# An antibody Fv against a bacterial YbhB/YbcL family protein

The target was a bacterial Raf kinase inhibitor-like protein of the YbhB/YbcL family: MDFTLSSTSLTPGQSVPKHFIFNGFGCQGDNISPALSWEGAPVETKSFAVTVFDPDAPTDHGWWHWAVVNIPSHVNSLEEGASNNRTLPKEAIEVITDFNKTGYGGPCPPKGDKPHRYIFTVHALRKELDVRPNTNGVSIEKKIEANSLARASFTVQYGR

The starting binder was an antibody Fv: VH: QVQLQQSGAEVKKPGSSVKVSCKASGGDGDLFVISWVRQAPGQGLEWMGGIFVDLGTTNYAQKFQGRVTITADESTSTAYMELSSLRSEDTAVYYCAQSEPSSMIFDYWGKGTLVTVSS VL: SYVLTQPPSASGTPGQRVAISCSGSNSDIGRHKIHWYQQLPGAAPKLLIYSNDKRPSGVPDRFSGSNSGTSASLAISRLQSEDEADYYCAAYSTSDRGTVFGGGTKVTVL

Here is the predicted structure of the unmutated complex.
């Protein structure tokens, strides 16, 4: 079975619905984290990480919108609003994003830009990660890559 | 169409603090990301830090960490930069600039506030 | 800290082309999106070029930008007397958690 990621909230290749768009900076969404489900992870998986990344942001690395690590290996989904309603598994840790805070931050690309890509990825990891209070998306990406067994992703887009 | 209106010039003594304001008008009235950039006489531009206004989170350049505090008041569409323990080398024009949240491209600039530090 | 380096000055006569380089403290400026700001004498900076080669509305097409992967460049074609100004390259730097500016280039129109 292939390692796959899906969502009842988002349709791969399509625009991000308003509900999941940022609420602020001139964007009028609800900033709700989308529902995610995955299956087919390697049997040796010890933990999962979930990331949301905009590669099109005009920085030296893109823009990390969400990063969650240490999701237990028996967990295969996150409910819609898991970030907002604190329904993440208790072992899971939200990492500081490029907004300099933890938690899901929805799309809000610069007005007039070509639609930005938002890549949702689940990472199957060989171990739990050590997360310090100041760990951010760039540093956690390196730890994820070093410990990755497999990953599954889909891309959605949003422009305004 | 956003305009950034900064507070007037200030003369300060060494060891004191200064607080410069930056009020946004035009557009929908929301502040996005406000950065503070200074320019000493005859020198280049130097980023000091910025605030994600809707979130209240800040980033500061390491050189100014511990001396600079950036805040915002959404109800008045005004951001503030406070620099403490002033020295003569802090004499500069202080600009505020606005960017979109994920770009750090400064689309709009205030006219600048001259702060002179002299004994 | 990431450092952007520009020549301190450049000059040309009206009608000529002037180019200003911007190089990073490592060989990977191609990972960065380089922005350029023009500062006329006595004025606040103004966005001139963003994301390497994009021109905001109202900026004349004689201003152009590029990023070769090892160096970024601002070019001013058909140089005019009003182009006499300071020019700054800038980029977001993760290690600096914010924007880094180059040292600036004073362009003189002879």
């Amino acid at each position: 079975m292939d390692f796959t990621l899906s969502s009842t909230s988002l349709t791969p290749g399509q625009s991000v619905p308003k509900h999941f768009i940022f609420n602020g900076f001139g964007c009028q969404g609800d900033n709700i984290s989308p529902a995610l489900s995955w299956e087919g992870a390697p049997v040796e998986t010890k933990s999962f990480a979930v990331t949301v990344f905009d590669p099109d942001a005009p920085t030296d690395h893109g823009w990390w919108h969400w990063a969650v690590v240490n999701i237990p290996s028996h967990v295969n989904s996150l409910e819609e609003g898991a970030s907002n309603n604190r329904t993440l598994p208790k072992e899971a840790i939200e990492v500081i994003t490029d907004f300099n805070k933890t938690g899901y931050g929805g799309p809000c690309p610069p007005k007039g830009d070509k639609p930005h890509r938002y890549i949702f990825t689940v990472h199957a990891l060989r171990k739990e990660l050590d997360v310090r209070p100041n760990t951010n998306g760039v540093s956690i990406e390196k730890k994820i890559e070093a410990n990755s067994l497999a990953r599954a992703s889909f891309t959605v887009q949003y422009g305004r | 169409q956003v305009q950034l209106q900064q507070s007037g010039a200030e003369v300060k003594k060494p060891g004191s603090s200064v607080k410069v304001s930056c009020k946004a008008s035009g557009g929908d009235g929301d502040l996005f990301v406000i950065s503070w950039v200074r320019q000493a006489p005859g020198q280049g531009l130097e980023w000091m830090g910025g605030i994600f206004v809707d979130l209240g989170t800040t980033n500061y350049a390491q050189k100014f960490q511990g001396r600079v505090t950036i805040t915002a008041d959404e109800s008045t569409s005004t951001a503030y930069m406070e620099l403490s323990s002033l020295r003569s080398e802090d004499t500069a024009v202080y600009y505020c600039a606005q960017s979109e949240p994920s770009s750090m491209i400064f689309d709009y600039w205030g006219k600048g506030t001259l702060v002179t530090v002299s004994s | 800290s990431y450092v952007l380096t520009q020549p301190p000055s450049a000059s040309g006569t009206p009608g000529q082309r002037v180019a200003i380089s911007c190089s990073g403290s490592n060989s990977d400026i191609g990972r960065h999106k380089i922005h350029w700001y023009q500062q006329l004498p006595g004025a606040a900076p103004k966005l001139l070029i963003y994301s390497n080669d994009k021109r905001p509305s109202g900026v004349p097409d004689r201003f152009s930008g590029s990023n070769s992967g090892t160096s970024a460049s601002l070019a001013i074609s058909r140089l005019q007397s009003e182009d006499e100004a300071d020019y700054y390259c800038a980029a977001y730097s993760t290690s600096d958690r914010g924007t880094v500016f180059g040292g600036g280039t004073k362009v003189t129109v002879l």

The site consisted mostly of loops. Target F22, F25, W63 and F99 offered aromatic surface, while the stretch from P58 to H61 and the loop carrying N100 offered hydrogen-bonding partners. In the starting model, the heavy chain's CDR-H2 lay across target F25, F99 and N100, and CDR-H1 touched F25 and G26. CDR-H3 reached target F25, P58, W63, P110 and R160, and the light chain covered P58 to H61.

Binder residues are marked VH or VL and numbered sequentially along each chain, without an antibody numbering scheme. Each variant was made from the parent, meaning the leading design at that point, and compared with it. All structures and binding effects here are computed predictions, and none should be taken as an experimental result.

## CDR-H2 along target F25 and F99

We began with VH D54Y, which scored below the parent. The aspartate had rested against target G24 and F25 and made a hydrogen bond to the F25 backbone. Tyrosine reached further, adding target F22 and N23, and bonded to the N23 backbone instead. The wider footprint apparently did not make up for replacing a short, charged side chain and its original bond.

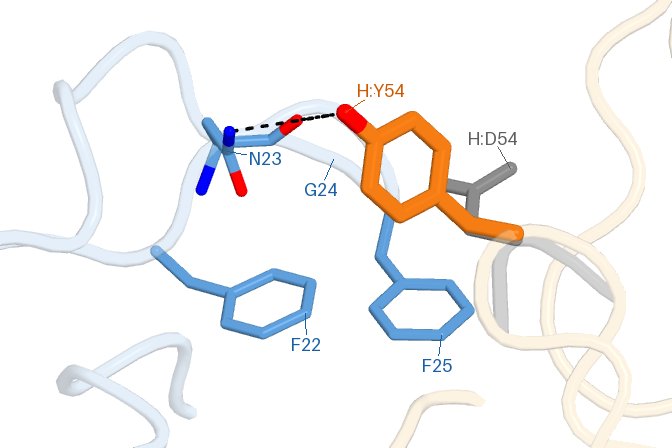
VH D54Y beside target F22, N23, G24 and F25, with the old side chain in gray, the new one in orange and target residues in blue. In every panel, a dashed line is a polar contact in that particular model; only those that persist from model to model count as bonds in the text.

The calculation disfavored VH T57V. Valine is nearly the same shape as threonine but has a methyl in place of the hydroxyl. It stayed against target N100 and gained K101, while the hydrogen bond to the target F99 backbone disappeared. With so little change in size, the missing hydroxyl was the likely cause.

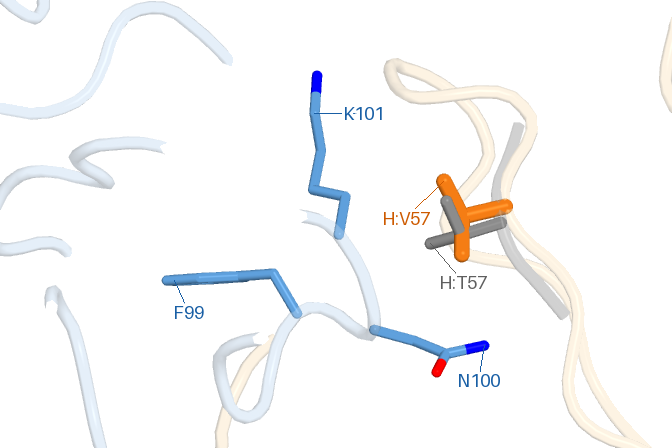
VH T57V with target F99, N100 and K101.

VH F52M scored far below the parent. Methionine touched the same aromatic residues as phenylalanine had, target F25, W63 and F99, and nearby VH N59 lost its hydrogen bond to target N100. A flat, rigid ring probably fitted this cluster better than a flexible chain. Having the same neighbors need not mean fitting them equally well.

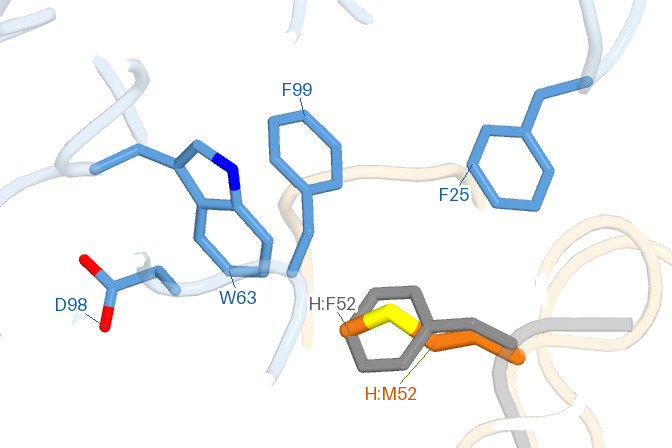
VH F52M among target F25, W63, D98 and F99.

## The aromatic cluster and the P58 to H61 stretch

The pair VH S102F/VL K33M was strongly disfavored by the calculation. The CDR-H3 serine had touched only target W63, whereas phenylalanine also met F25, F99 and C108. Meanwhile, VH F52 lost target F99 and VH F32 lost G26, so the new ring may have crowded its neighbors. VL M33 kept the lysine's contact with target P58 but gave up its charge. The cost could not be assigned to either mutation alone.

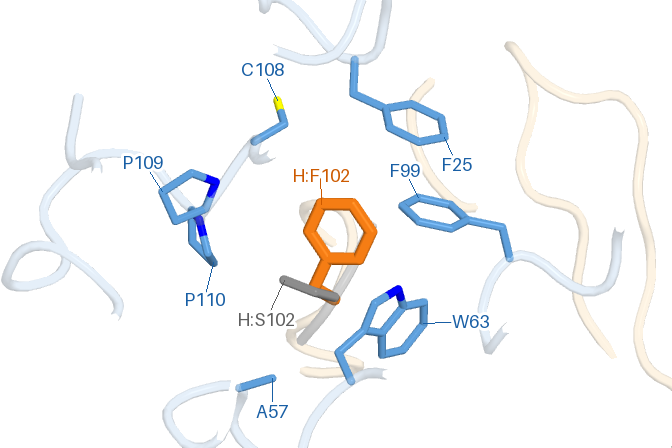
VH S102F with target F25, W63, F99 and C108.

VH F52L/L55Y scored below the parent. Leucine at VH 52 retained target F99 but no longer reached F25 or W63. Tyrosine at VH 55 met the same residues as the leucine it replaced, target F22, F25, F99 and K101. The result agreed with a preference for a ring at VH 52, although the tyrosine could also have contributed.

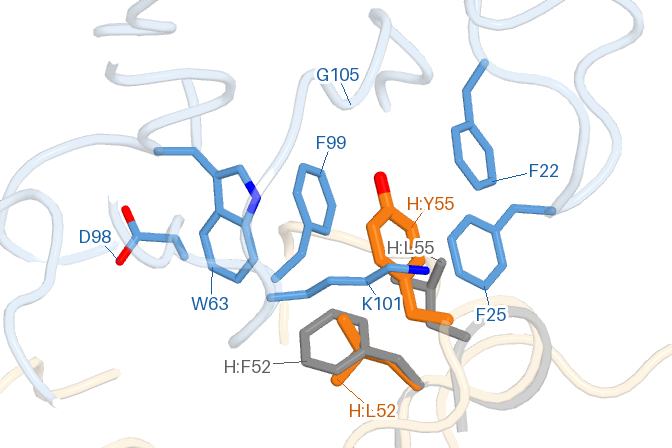
VH F52L/L55Y near target F22, F25, W63, F99 and K101.

On the light chain, the calculation disfavored VL Y92Q. The tyrosine had lain against target T59 and H61, and glutamine traded those contacts for a hydrogen bond to the D60 backbone. VL H32 and K33 also gained hydrogen bonds along this stretch. Across the interface, however, VH T58 and N59 lost their bonds to target N100. The ring may have helped seat the whole Fv in a way that local polar contacts could not replace.

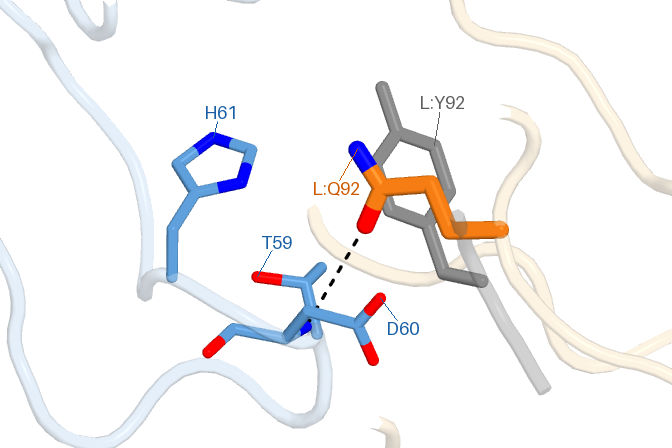
VL Y92Q beside target T59, D60 and H61.

## CDR-H1 and CDR-H3 around target F25 and W63

VH D30N/F32N scored above the parent. VH D30 had made no consistent contact, but the asparagine replacing it settled against target F25. VH F32 had covered target F25 and G26, whereas its replacement only grazed F25. Elsewhere in the loop, VH D28 formed a salt bridge with target K111. Removing a charge and a bulky ring may have let CDR-H1 sit more comfortably, though this variant did not separate their effects. Both mutations were carried into the new parent.

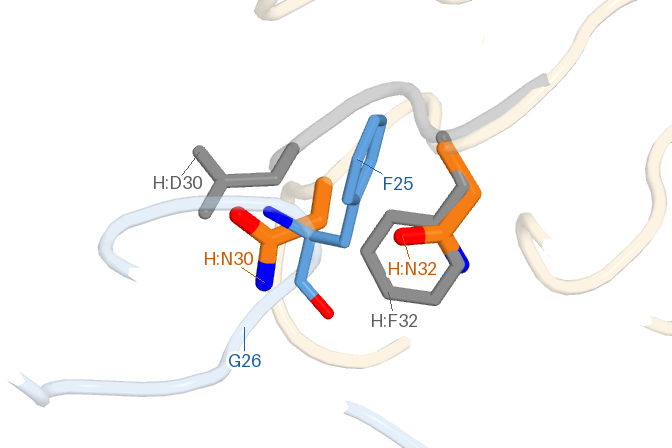
VH D30N/F32N with target F25 and G26.

VH S102T was favored by the calculation. Threonine adds just a methyl group to serine, and it reached target F99 while keeping W63. Around it, VH M104 came against target W63 and VH E100 bonded to the K111 backbone. The light chain shifted too: VL R31 moved its hydrogen bond from the target D60 backbone to H61, and VL T94 lost its contacts with H61 and V138. The methyl plausibly filled a small gap without crowding it. The parent now carried VH D30N/F32N/S102T.

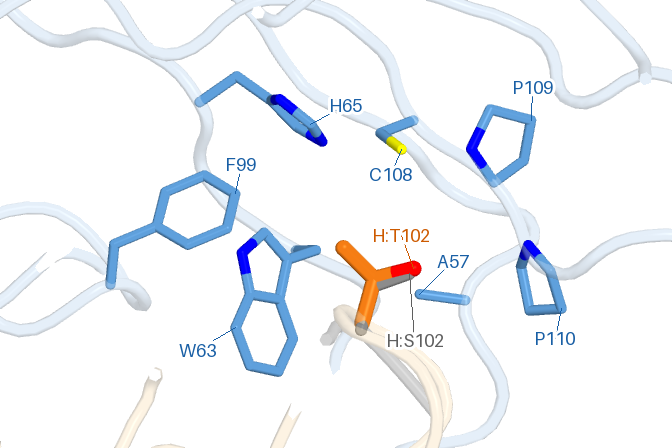
VH S102T near target W63, H65, F99 and C108.

Next door, VH P101Y scored far below this parent. Proline had touched target F25. Tyrosine kept that contact, added F99 and C108, and made hydrogen bonds to the backbones of target G106 and C108. Yet VH F52 lost target F99, and VH M104 lost W63. Proline restricts a loop's backbone, so the mutation may have both loosened CDR-H3 and pushed a large ring into space that other residues needed.

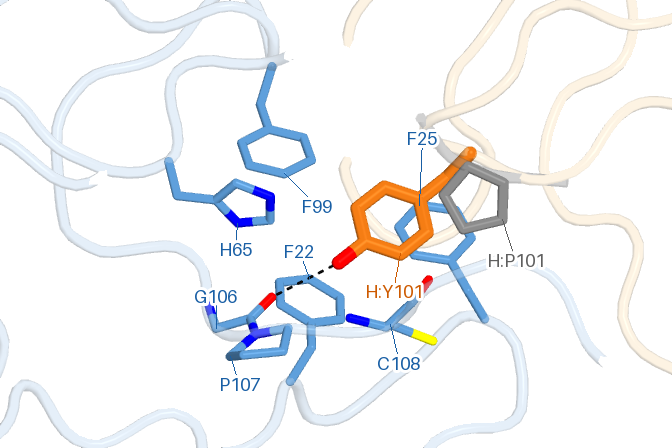
VH P101Y with target F25, F99, G106 and C108.

VH N32F, a return to the starting residue, was disfavored by the calculation. The ring restored fuller contact with target F25, but hydrogen bonds were lost from VH E100 to the target K111 backbone, from VL R31 to H61, and between the VL Y92 and target D60 backbones. This variant isolated VH 32 and showed that asparagine was preferred in this background, perhaps because the ring disturbed the seating of the other loops. The separate contribution of VH D30N remained unknown.

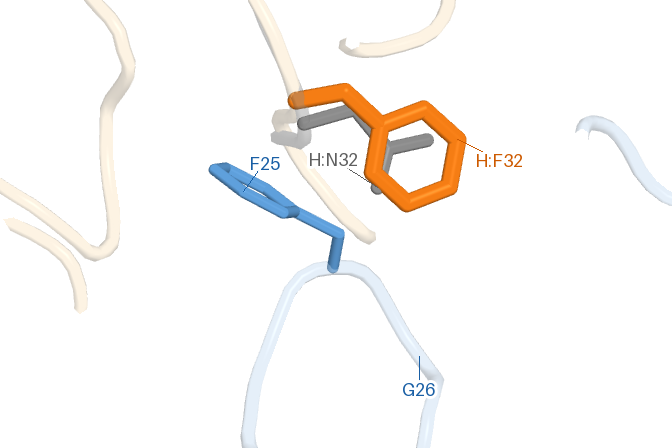
VH N32F beside target F25 and G26.

## The loops bearing target N100 and D60

VH T57M scored far below the parent. Like valine earlier, methionine touched target N100 and K101 but gave up the hydrogen bond to the F99 backbone. VL R31 and Y92 also lost their bonds to target H61 and D60, respectively. Both replacements pointed to a need for the hydroxyl, and methionine's length may have added to the penalty.

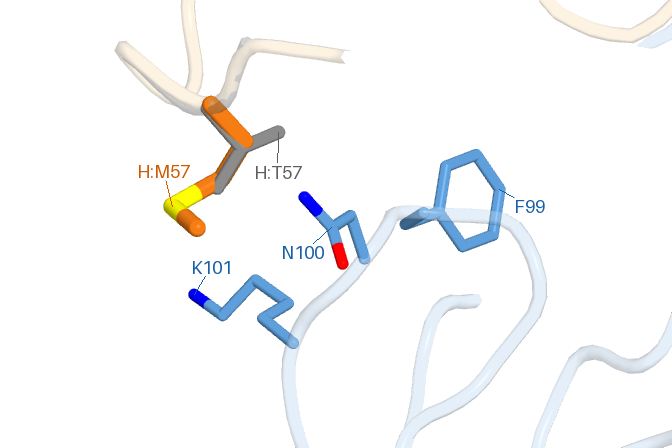
VH T57M with target F99, N100 and K101.

VL S93H scored about level with the parent. Serine had only brushed target D60, whereas histidine made a hydrogen bond to it. In exchange, VL Y92 lost its backbone bond to the same residue, and VL T94 lost contact with target D98. The gain and losses seemed to cancel, and the mutation was not kept.

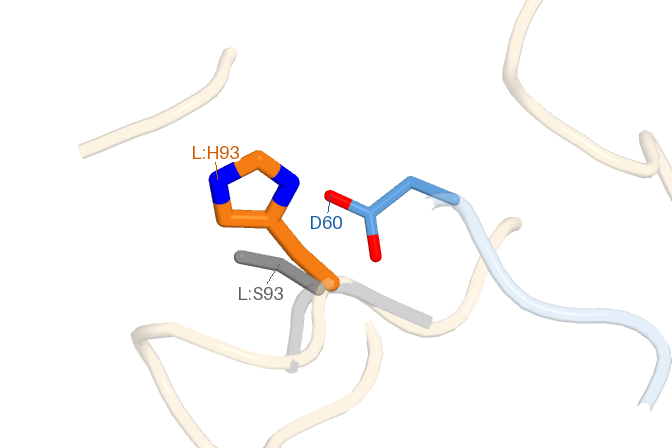
VL S93H beside target D60.

The calculation disfavored VH D54T/T58I. Threonine at VH 54 preserved the contacts with target G24 and F25, including the backbone hydrogen bond. Isoleucine at VH 58 kept the bond to target N100, which came from the binder's main chain. The direct contacts therefore did not explain the result. Further away, VH N59 lay less closely against target N100, VH E100 lost its bond to K111, and VH M104 left W63, but neither mutation could be singled out as the cause.

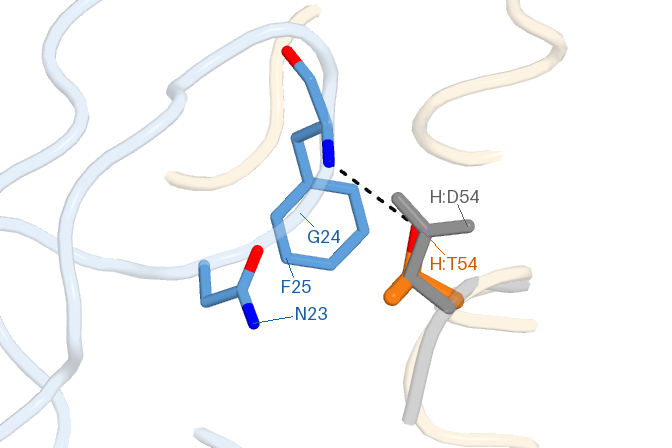
VH D54T with target N23, G24 and F25.

VL S51D/Y92R scored far below the parent. Aspartate at VL 51, like serine, made only marginal contact with target P58. Arginine at VL 92 kept the tyrosine's contacts with target T59 and W63 but lost the backbone bond to D60. VL R97 gained a hydrogen bond to target N100, while VH N59 lost its hold there. This echoed VL Y92Q and again suggested a positioning role for the ring, although the added aspartate may have shared the cost.

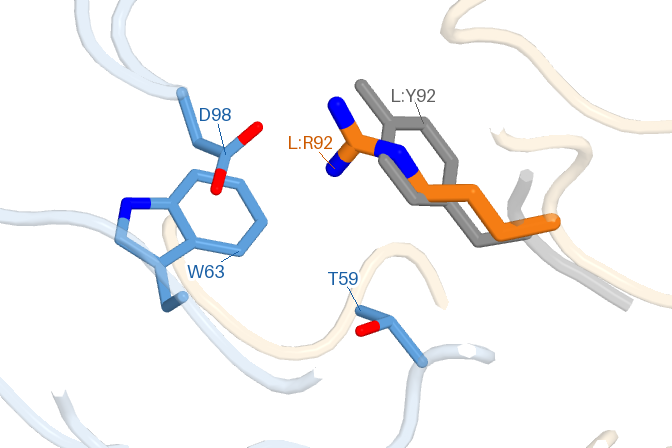
VL Y92R near target T59, W63 and D98.

VH T102M was strongly disfavored by the calculation. Threonine had sat against target W63 and F99. Methionine kept W63 but left F99 and extended toward H65 and C108, while VH M104 lost target W63 and VL R31 lost its bond to H61. Together with the earlier serine, threonine and phenylalanine results, this suggested room for a small branch but not for a long or bulky side chain.

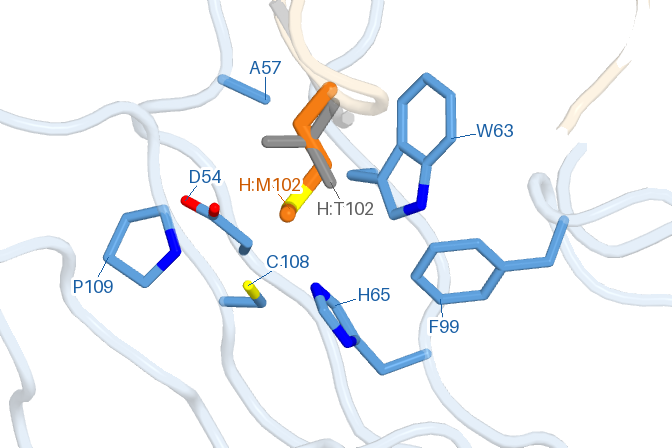
VH T102M among target W63, H65, F99 and C108.

## The interface as a whole

The best design was VH D30N/F32N/S102T, with the light chain unchanged. It scored far above the starting Fv, and its interface was predicted with confidence.

Its sequence was: VH: QVQLQQSGAEVKKPGSSVKVSCKASGGDGNLNVISWVRQAPGQGLEWMGGIFVDLGTTNYAQKFQGRVTITADESTSTAYMELSSLRSEDTAVYYCAQSEPTSMIFDYWGKGTLVTVSS VL: SYVLTQPPSASGTPGQRVAISCSGSNSDIGRHKIHWYQQLPGAAPKLLIYSNDKRPSGVPDRFSGSNSGTSASLAISRLQSEDEADYYCAAYSTSDRGTVFGGGTKVTVL

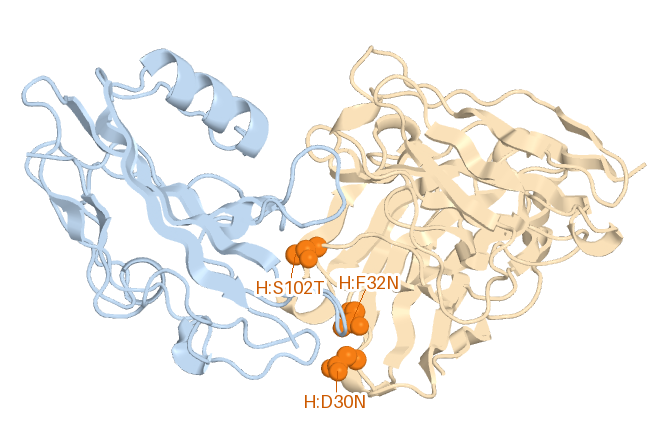
The final complex, with the target in pale blue, the binder in pale orange and the side chains that differ from the start as orange spheres.

Against the target's aromatic cluster of F25, W63 and F99, the predictions favored phenylalanine at VH 52, proline at VH 101 and a compact threonine at VH 102, with VH L55 and M104 completing the hydrophobic cover. Beside target F25, they preferred aspartate to tyrosine at VH 54 and asparagine to phenylalanine at VH 32, the latter in a loop that also carried VH N30.

Around that core, they favored threonine at VH 57 for its bond to the target F99 backbone, and tyrosine at VL 92 against target T59 and W63. The preferred model also held target N100 through VH T58 and N59, and D60 through VL Y92 and T94. Its salt bridges joined VH D28 to target K111, VH E100 to R160 and VL R97 to D98, though these were not tested directly.

The predictions argued against large side chains at VH 101 and 102, against losing the hydroxyl at VH 57, and against replacing the rings at VH 52 and VL 92. Extra contacts at the mutated position were a poor guide, since they often came with losses elsewhere. What the calculation favored was a close fit that left the neighboring loops well seated.